# Side-chain substitutions in a minibinder against a DUF1877 family protein

This site on a DUF1877 family protein from Bacillales posed a mixed chemical problem. Valines and aromatic side chains lay among glutamates, many of them on loops, so a binder had to cover nonpolar surface while accommodating the negative charge around it. All structures and binding outcomes here were computed, and no binder was made or tested.

Target sequence: MGMLGQYVMVDEDTLERMMEMDGSELMNTLEKLIEGGSEYYDIDKLWEELHLALTGVSASEPIEGDPLSEAVVVVHVFEVEEEDGFFACTEQDELEDIIAAMQQVDFDQLKTDGVAEELRAALKVEFAGLLDFYGKALAGGKHVIFSVA

Starting binder, 64 residues: KLMPKSGLGVLALFMANKYEKDGEYEEGIKLIEKFKKKFPKYKNEEHKKLEILLERLKKKKAEQ

Computed backbone of the complex, before any changes:
């Protein structure tokens, strides 16, 4: 049983509506967007380990202004009740700096001491998948919503 | 329409509450204590909630 993370592309009108929502409304909206065919990336429970691999610190201790920390746990947090979930947004105009930083990472050279080879291989797949997802969001002029529930 | 204040502590609070719900009290305690050690000057509403949760987690762990 883990904390499952996902990233969903949203347009400007949708983001504006989401800013007025509570946590249950946010979750319902993201579910409907995915069901309706919005681009999304399911990172499962690997977002915590990916953050640690990229930044050296726990995702619970995000590094504001660090584009590799922001790549995983994103930039702007929604104010919701903690029991409802975690929701955050990276705006379209913030994606270039995040993508550029991710592109400089040589994943094979990261210090992942104590990480099983199978987990390390999975993290490499998720890193590449997330980078591709961000590239598509940038190209489409989309914002990105990260959620954990 | 963006949230202007820092979200520091929000993810930690969510994670610790999830650990409590799942009965993983030691994991929640470790997370909160590590967060407090790293951000000792952090004094917002999330910090207050983390302190309350920490004490609740310790009580529940002791009752196991």
């Amino acid at each position: 049983m883990g904390m499952l993370g996902q990233y969903v592309m949203v347009d400007e009108d949708t983001l504006e509506r989401m800013m007025e929502m509570d946590g249950s409304e946010l979750m319902n909206t993201l579910e409907k967007l995915i069901e309706g065919g919005s681009e999304y990336y399911d990172i499962d429970k690997l977002w915590e380990e990916l953050h640690l691999a990229l930044t050296g610190v726990s995702a619970s201790e995000p590094i504001e202004g660090d584009p590799l920390s922001e790549a995983v746990v994103v930039v702007h947090v929604f104010e919701v009740e903690e029991e409802d979930g975690f929701f955050a947004c990276t705006e379209q105009d913030e994606l270039e700096d995040i993508i550029a930083a991710m592109q400089q990472v040589d994943f094979d050279q990261l210090k992942t001491d104590g990480v099983a080879e199978e987990l390390r291989a999975a993290l490499k797949v998720e890193f590449a998948g997330l980078l591709d997802f961000y590239g598509k969001a940038l190209a489409g002029g989309k914002h990105v919503i990260f959620s954990v529930a | 329409k963006l949230m202007p204040k820092s979200g520091l502590g929000v993810l930690a609070l969510f994670m610790a509450n999830k650990y409590e719900k799942d009965g993983e009290y030691e994991e929640g305690i470790k997370l909160i204590e590590k967060f407090k050690k790293k951000f000792p000057k952090y004094k917002n509403e999330e910090h207050k909630k983390l302190e309350i949760l920490l004490e609740r987690l310790k009580k529940k762990k002791a009752e196991q």

Each variant was built on the running best, initially the starting binder, and compared with it.

## F14M

Binder F14, in helix 1, lay against target M3, G85, F86, V148 and A149. F14M was predicted to be a neutral change. Methionine kept all of these partners except A149, suggesting that a flexible nonpolar chain could stand in for the ring. The running best kept F14.

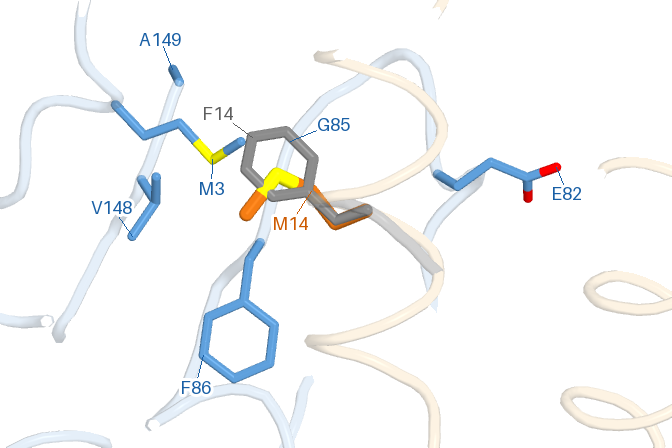
F14M near target M3, G85, F86 and V148, with the old side chain gray, the new one orange and target residues blue. In every panel, a dashed line is a polar contact in that particular model; the description keeps to bonds found in a majority of the models.

## L8Y and V10F

Binder loop residue L8 had no steady partner, while V10 in helix 1 touched target V77 and F86. The prediction classed L8Y with V10F as affinity-reducing. No reliable bound arrangement emerged. A ring at position 10 may have crowded the target, but the tyrosine's effect could not be separated. Both were dropped.

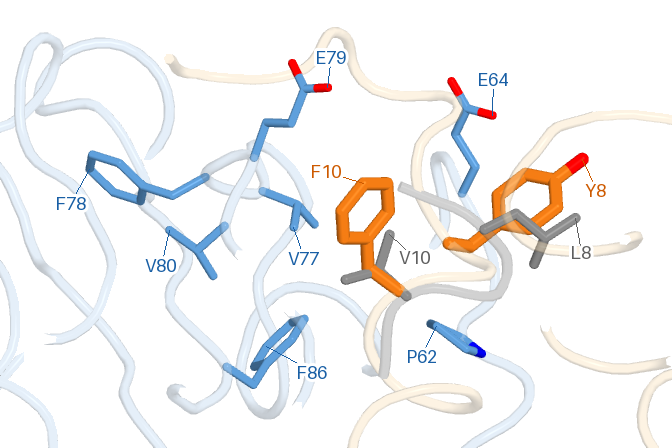
V10F and L8Y with target P62, E64, V77 and F86.

## L13H and M15L

In binder helix 1, L13 rested on target E82, and M15 reached target M3, W47, E48 and S60. The L13H/M15L variant was expected to bind far less avidly than the running best. Its placement on the target was uncertain. Branched leucine may have lacked methionine's reach, or histidine may have packed poorly. Neither was kept.

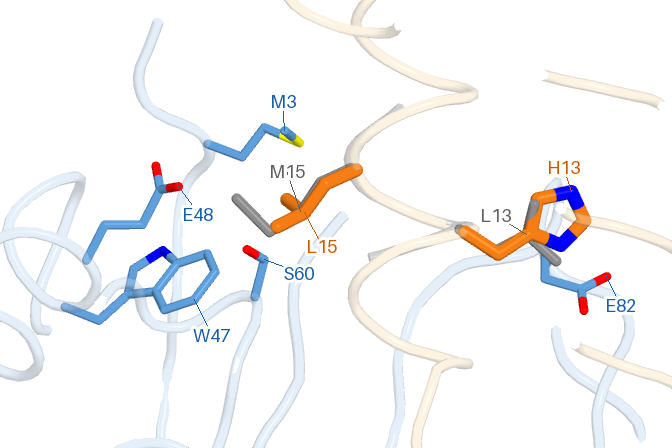
M15L and L13H with target M3, W47, E48, S60 and E82.

## F14L

F14L replaced the binder ring that spanned target M3, G85, F86, V148 and A149. Modelling marked it as probably neutral. Leucine held target M3, G85 and V148 but lost F86 and A149, while binder M15 picked up target A59. As with methionine, partial nonpolar coverage seemed sufficient. The running best was unchanged.

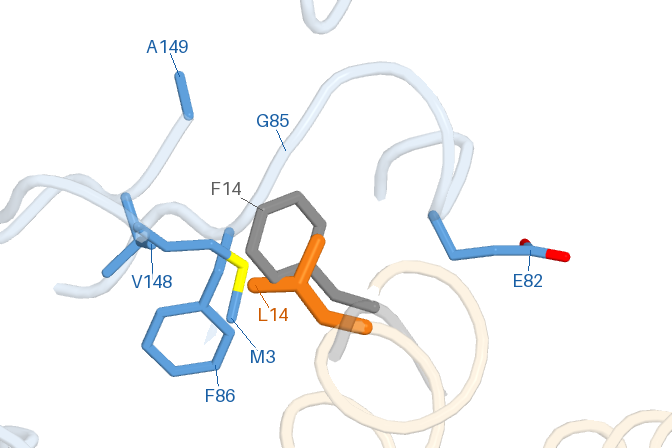
F14L with target M3, G85, F86, V148 and A149.

## L11A

Binder L11, in helix 1, sat among target W47, A59, V73 and F86. L11A was computed to reduce affinity, and it gave no dependable complex. Alanine's methyl group probably left this hydrophobic patch poorly covered, giving up the benefit of shielding it from water. L11 stayed.

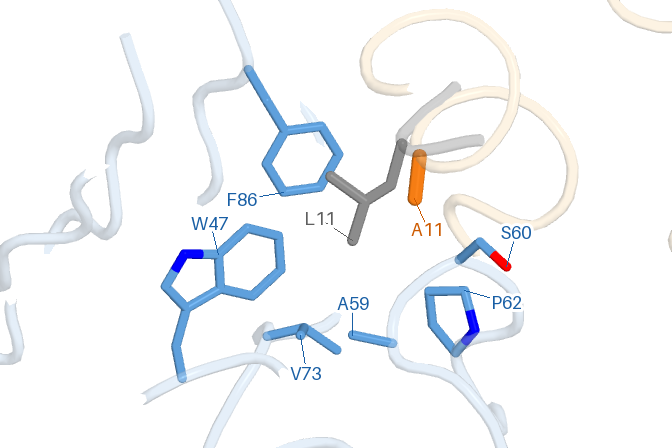
L11A with target W47, A59, V73 and F86.

## F14W

F14W enlarged the binder side chain facing target M3, G85, F86, V148 and A149. The variant was predicted to bind less avidly than the running best. Its contacts could not be assigned with confidence. Since methionine and leucine had been tolerated, the indole probably exceeded the available space. It was discarded.

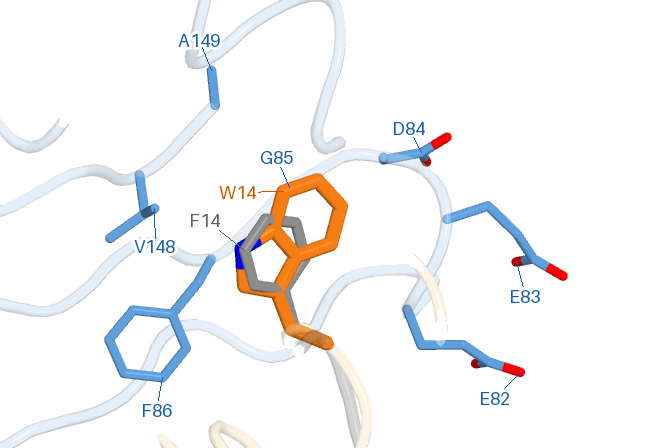
F14W with target E82, G85, F86, V148 and A149.

## M3Y and L8F

In the binder's N-terminal loop, M3 lay along target V77, F78 and E79, and L8 made no lasting contact. M3Y with L8F was modelled as probably a worse binder. No trustworthy binding geometry resulted. The loop may have accommodated added rings poorly, although either substitution could have been responsible. Neither was retained.

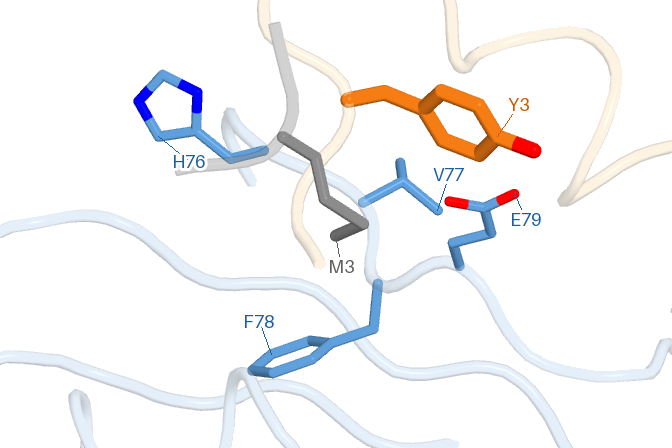
M3Y with target H76, V77, F78 and E79.

## D22Q and K49E

Binder D22 in helix 1 touched target M1, and K49 in helix 3 formed a salt bridge with target E82. D22Q with K49E fell in the predicted affinity-reducing class, with no well-defined complex. Placing glutamate opposite E82 plausibly turned attraction into repulsion, though D22Q may also have contributed. The pair was set aside.

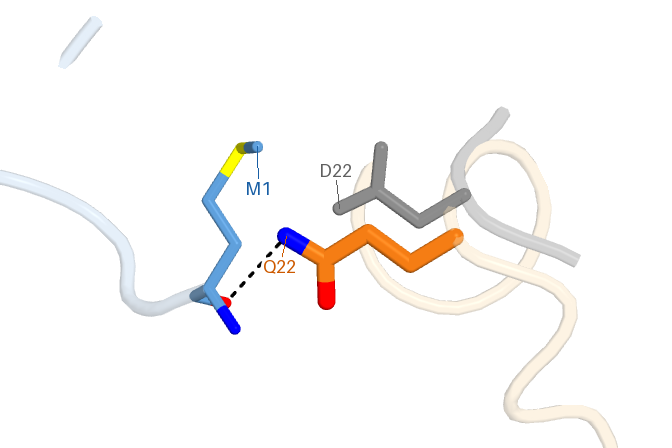
D22Q with target M1.

## M3A and K18I

Binder M3 contacted target V77, F78 and E79, while binder K18 in helix 1 leaned on the target's own M3. The M3A/K18I variant was expected to bind more weakly than the running best. Alanine only grazed target H76, V77 and E79, whereas isoleucine still reached target M3. Lost loop packing was a plausible cause, but was not isolated. Both were dropped.

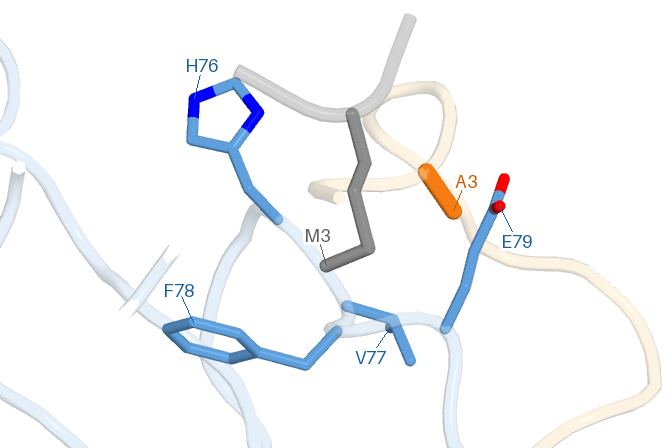
M3A with target H76, V77, F78 and E79.

## K18Q

K18Q removed the charge from the binder side chain resting on target M3. The predicted effect was neutral. Glutamine preserved that contact, which suggested that it relied on the chain's methylene groups more than on charge. The running best kept K18.

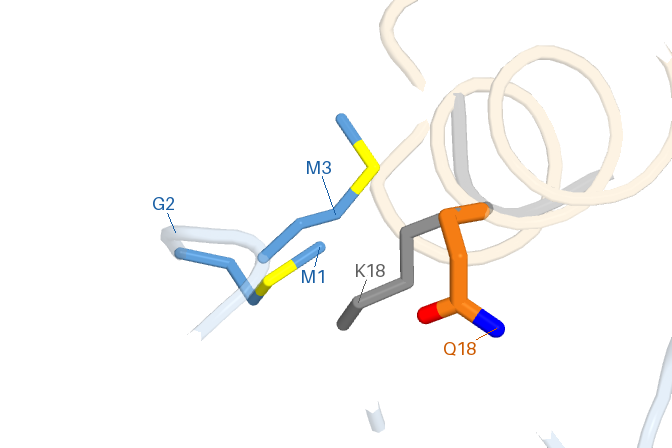
K18Q with target M1, G2 and M3.

## M3T and K5R

In the binder loop, M3 covered target V77, F78 and E79, and K5 brushed E79. M3T with K5R was computed to be affinity-neutral. Threonine formed hydrogen bonds with target H76 and the V77 backbone. Arginine made salt bridges to target E70 and E94 and touched V75. These polar gains may only have offset lost packing and the cost of shedding water. Neither was carried forward from this variant.

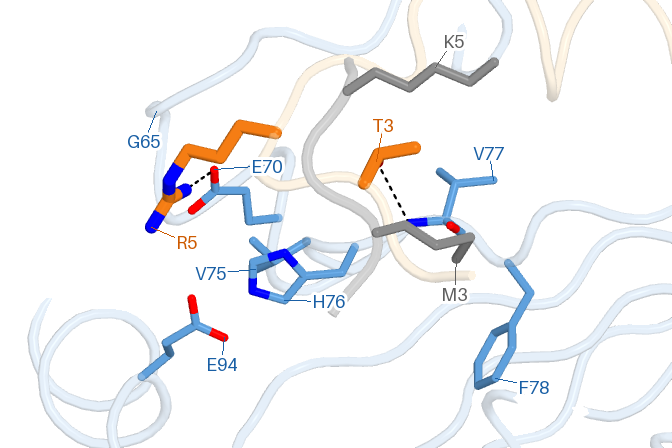
M3T and K5R with target E70, V75, H76, V77 and E94.

## V10I and Y42V

Binder V10 met target V77 and F86, while binder loop residue Y42 had no stable contact. The V10I/Y42V variant was predicted to bind about as well as the running best. Isoleucine kept the same partners and V42 found none, but binder M3 lost its packing against target V77 and E79. The extra carbon apparently offered little, and the running best stood.

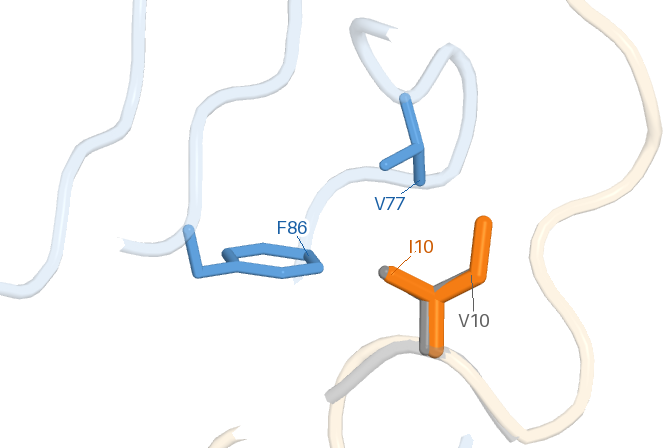
V10I with target V77 and F86.

## V10P

V10P placed proline near the start of binder helix 1, where valine had touched target V77 and F86. The prediction was for a better binder. Proline retained only V77. Elsewhere, binder S6 reached target E64, binder L11 traded target A59 for P62, and binder K21 hydrogen-bonded to the target E83 backbone, although binder K34 lost packing with target E61.

Proline restricts the backbone and is often well suited to a helix's first turn, so it may have helped by positioning its neighbours. This variant became the running best.

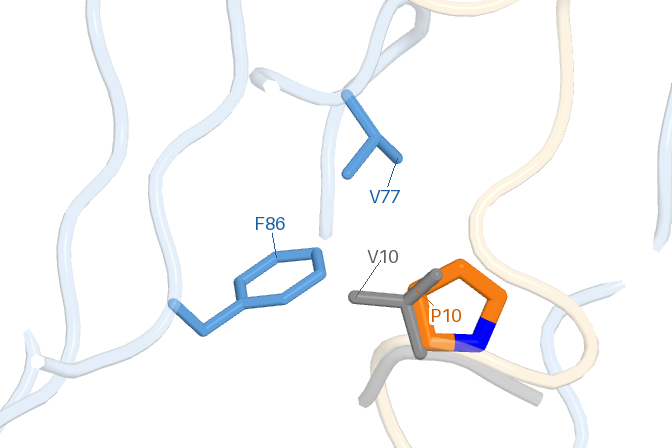
V10P with target V77 and F86.

## M3T and G7P

Binder M3 now lay against target V77 and shared a backbone hydrogen bond with it, while binder loop residue G7 only skimmed target P62 and V77. M3T with G7P was classed as strongly affinity-enhancing in the prediction. P7 nestled among target P62, V73, V74, V75, V77 and F86, and T3 hydrogen-bonded to the V77 backbone. Target E64 gained a hydrogen bond from binder S6 and packing from binder L8.

Proline plausibly filled a nonpolar hollow while stiffening a flexible loop. G7P was not examined alone, however, so the gain belonged to the pair. Both joined V10P in the running best.

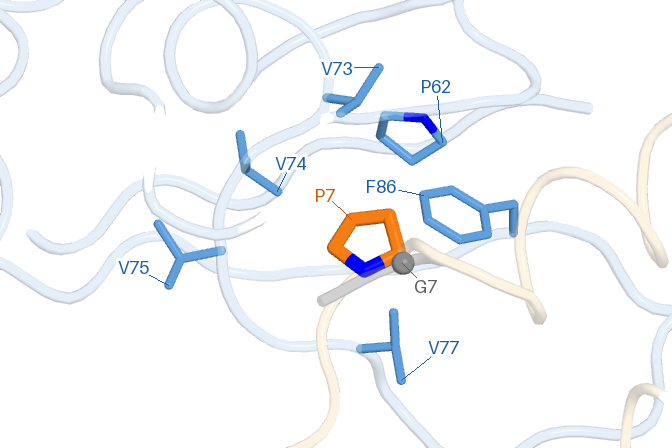
G7P with target P62, V73, V74, V75, V77 and F86.

## K18Q on the M3T/G7P/V10P background

Binder K18 still rested on target M3. The K18Q variant was expected to bind about as avidly as the running best. Glutamine again held the contact, consistent with charge mattering little here. A new salt bridge between binder K1 and target E91 brought no evident benefit, and K18 stayed.

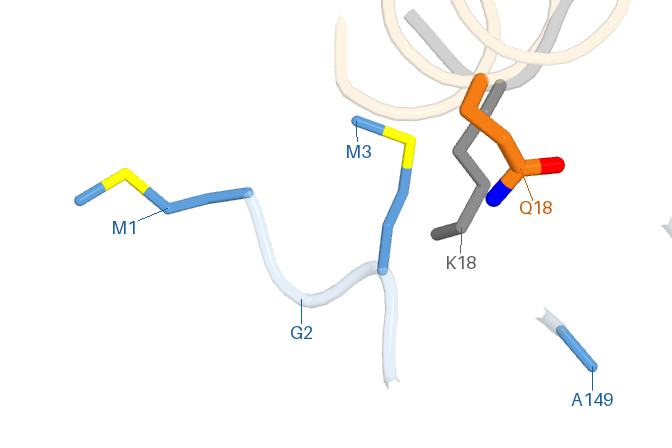
K18Q with target M1, G2, M3 and A149.

## F14L and K34H

Binder F14 touched target G85, F86 and V148, and K34 in helix 2 lay against target E61 in a salt bridge. F14L with K34H was modelled as probably a weaker binder. Leucine kept the ring's partners and added target M3, but histidine offered E61 only a hydrogen bond. Binder P7 lost target V74 and V75, and binder M15 lost target W47.

Histidine is shorter than lysine and mostly uncharged, so the missing salt bridge was a reasonable suspect. F14L had been neutral only on an earlier background, however, and could not be cleared. Neither was kept.

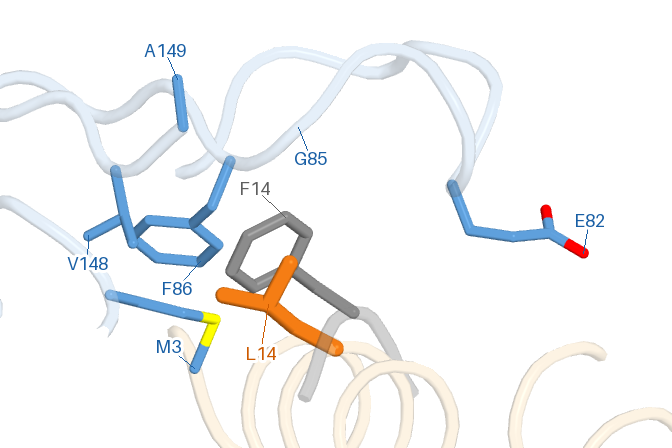
F14L with target M3, G85, F86 and V148.

## K34R

K34R exchanged the binder lysine paired with target E61 for arginine. Its computed class was affinity-neutral. Arginine preserved both the packing and the salt bridge, suggesting that either long cation suited this glutamate. The running best kept K34.

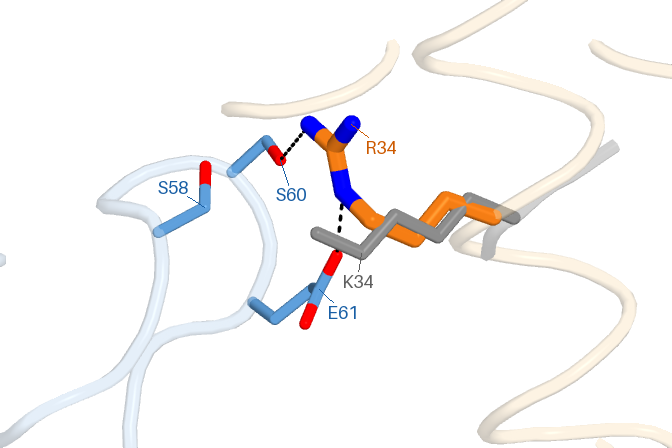
K34R with target S58, S60 and E61.

## L2N

Binder loop residue L2 sat among target L15, M19, H76, F78 and C89. The L2N variant was predicted to bind about as well as the running best. Asparagine found no steady partner, binder T3 lost its hydrogen bond to target V77, and binder P7 lost target V75. The contacts did not explain why these losses were tolerated. L2 stayed.

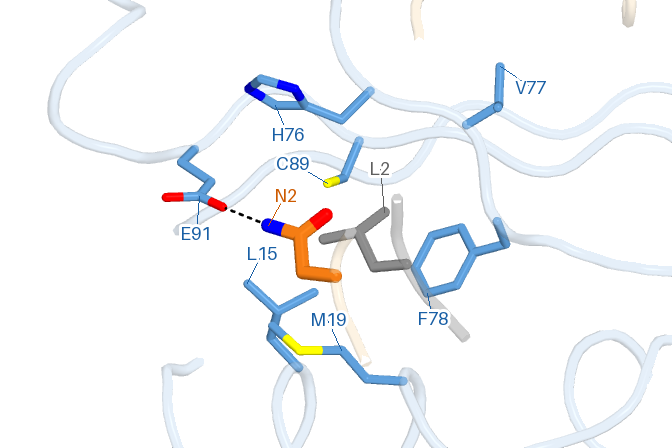
L2N with target L15, M19, H76, F78 and C89.

## The final design: M3T, G7P and V10P

The best design overall carried M3T, G7P and V10P. It was predicted to bind far better than the starting binder, with a confidently modelled interface.

Final sequence: KLTPKSPLGPLALFMANKYEKDGEYEEGIKLIEKFKKKFPKYKNEEHKKLEILLERLKKKKAEQ

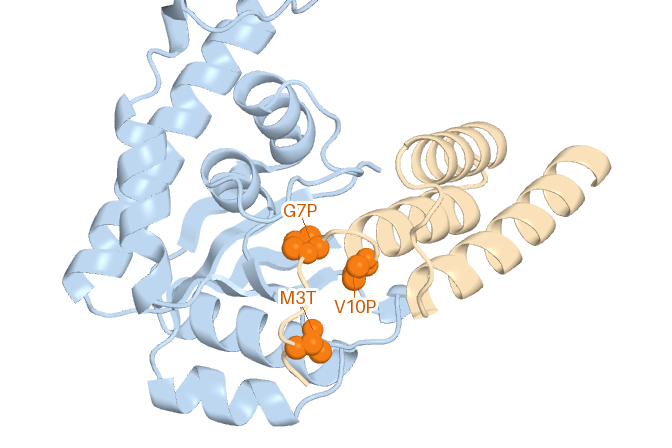
The whole final complex, with the target pale blue, the binder pale orange and side chains that differ from the start as orange spheres.

## What this target wants from a binder

The predictions favored compact nonpolar side chains over target W47, V73, V77 and F86. On the binder, that meant proline at 10, leucine at 11, and proline at 7 together with threonine at 3, which hydrogen-bonded to the target backbone. Position 14 accepted phenylalanine or, on the starting background, methionine or leucine. Binder M15 covered target M3, W47 and S60, and replacing it together with L13 carried a large predicted cost.

Around this core, the favored design paired binder K34 and K38 with target E61, and binder K49 with target E82. Arginine served about equally at binder position 34, while position 18 tolerated glutamine and position 2 asparagine.

The predictions disfavored alanine at binder position 11 and tryptophan at 14. With less certainty, because the substitutions came in pairs, they also argued against aromatic rings at 3, 8 and 10, alanine at 3, and removing or reversing the positive charges facing target E61 and E82.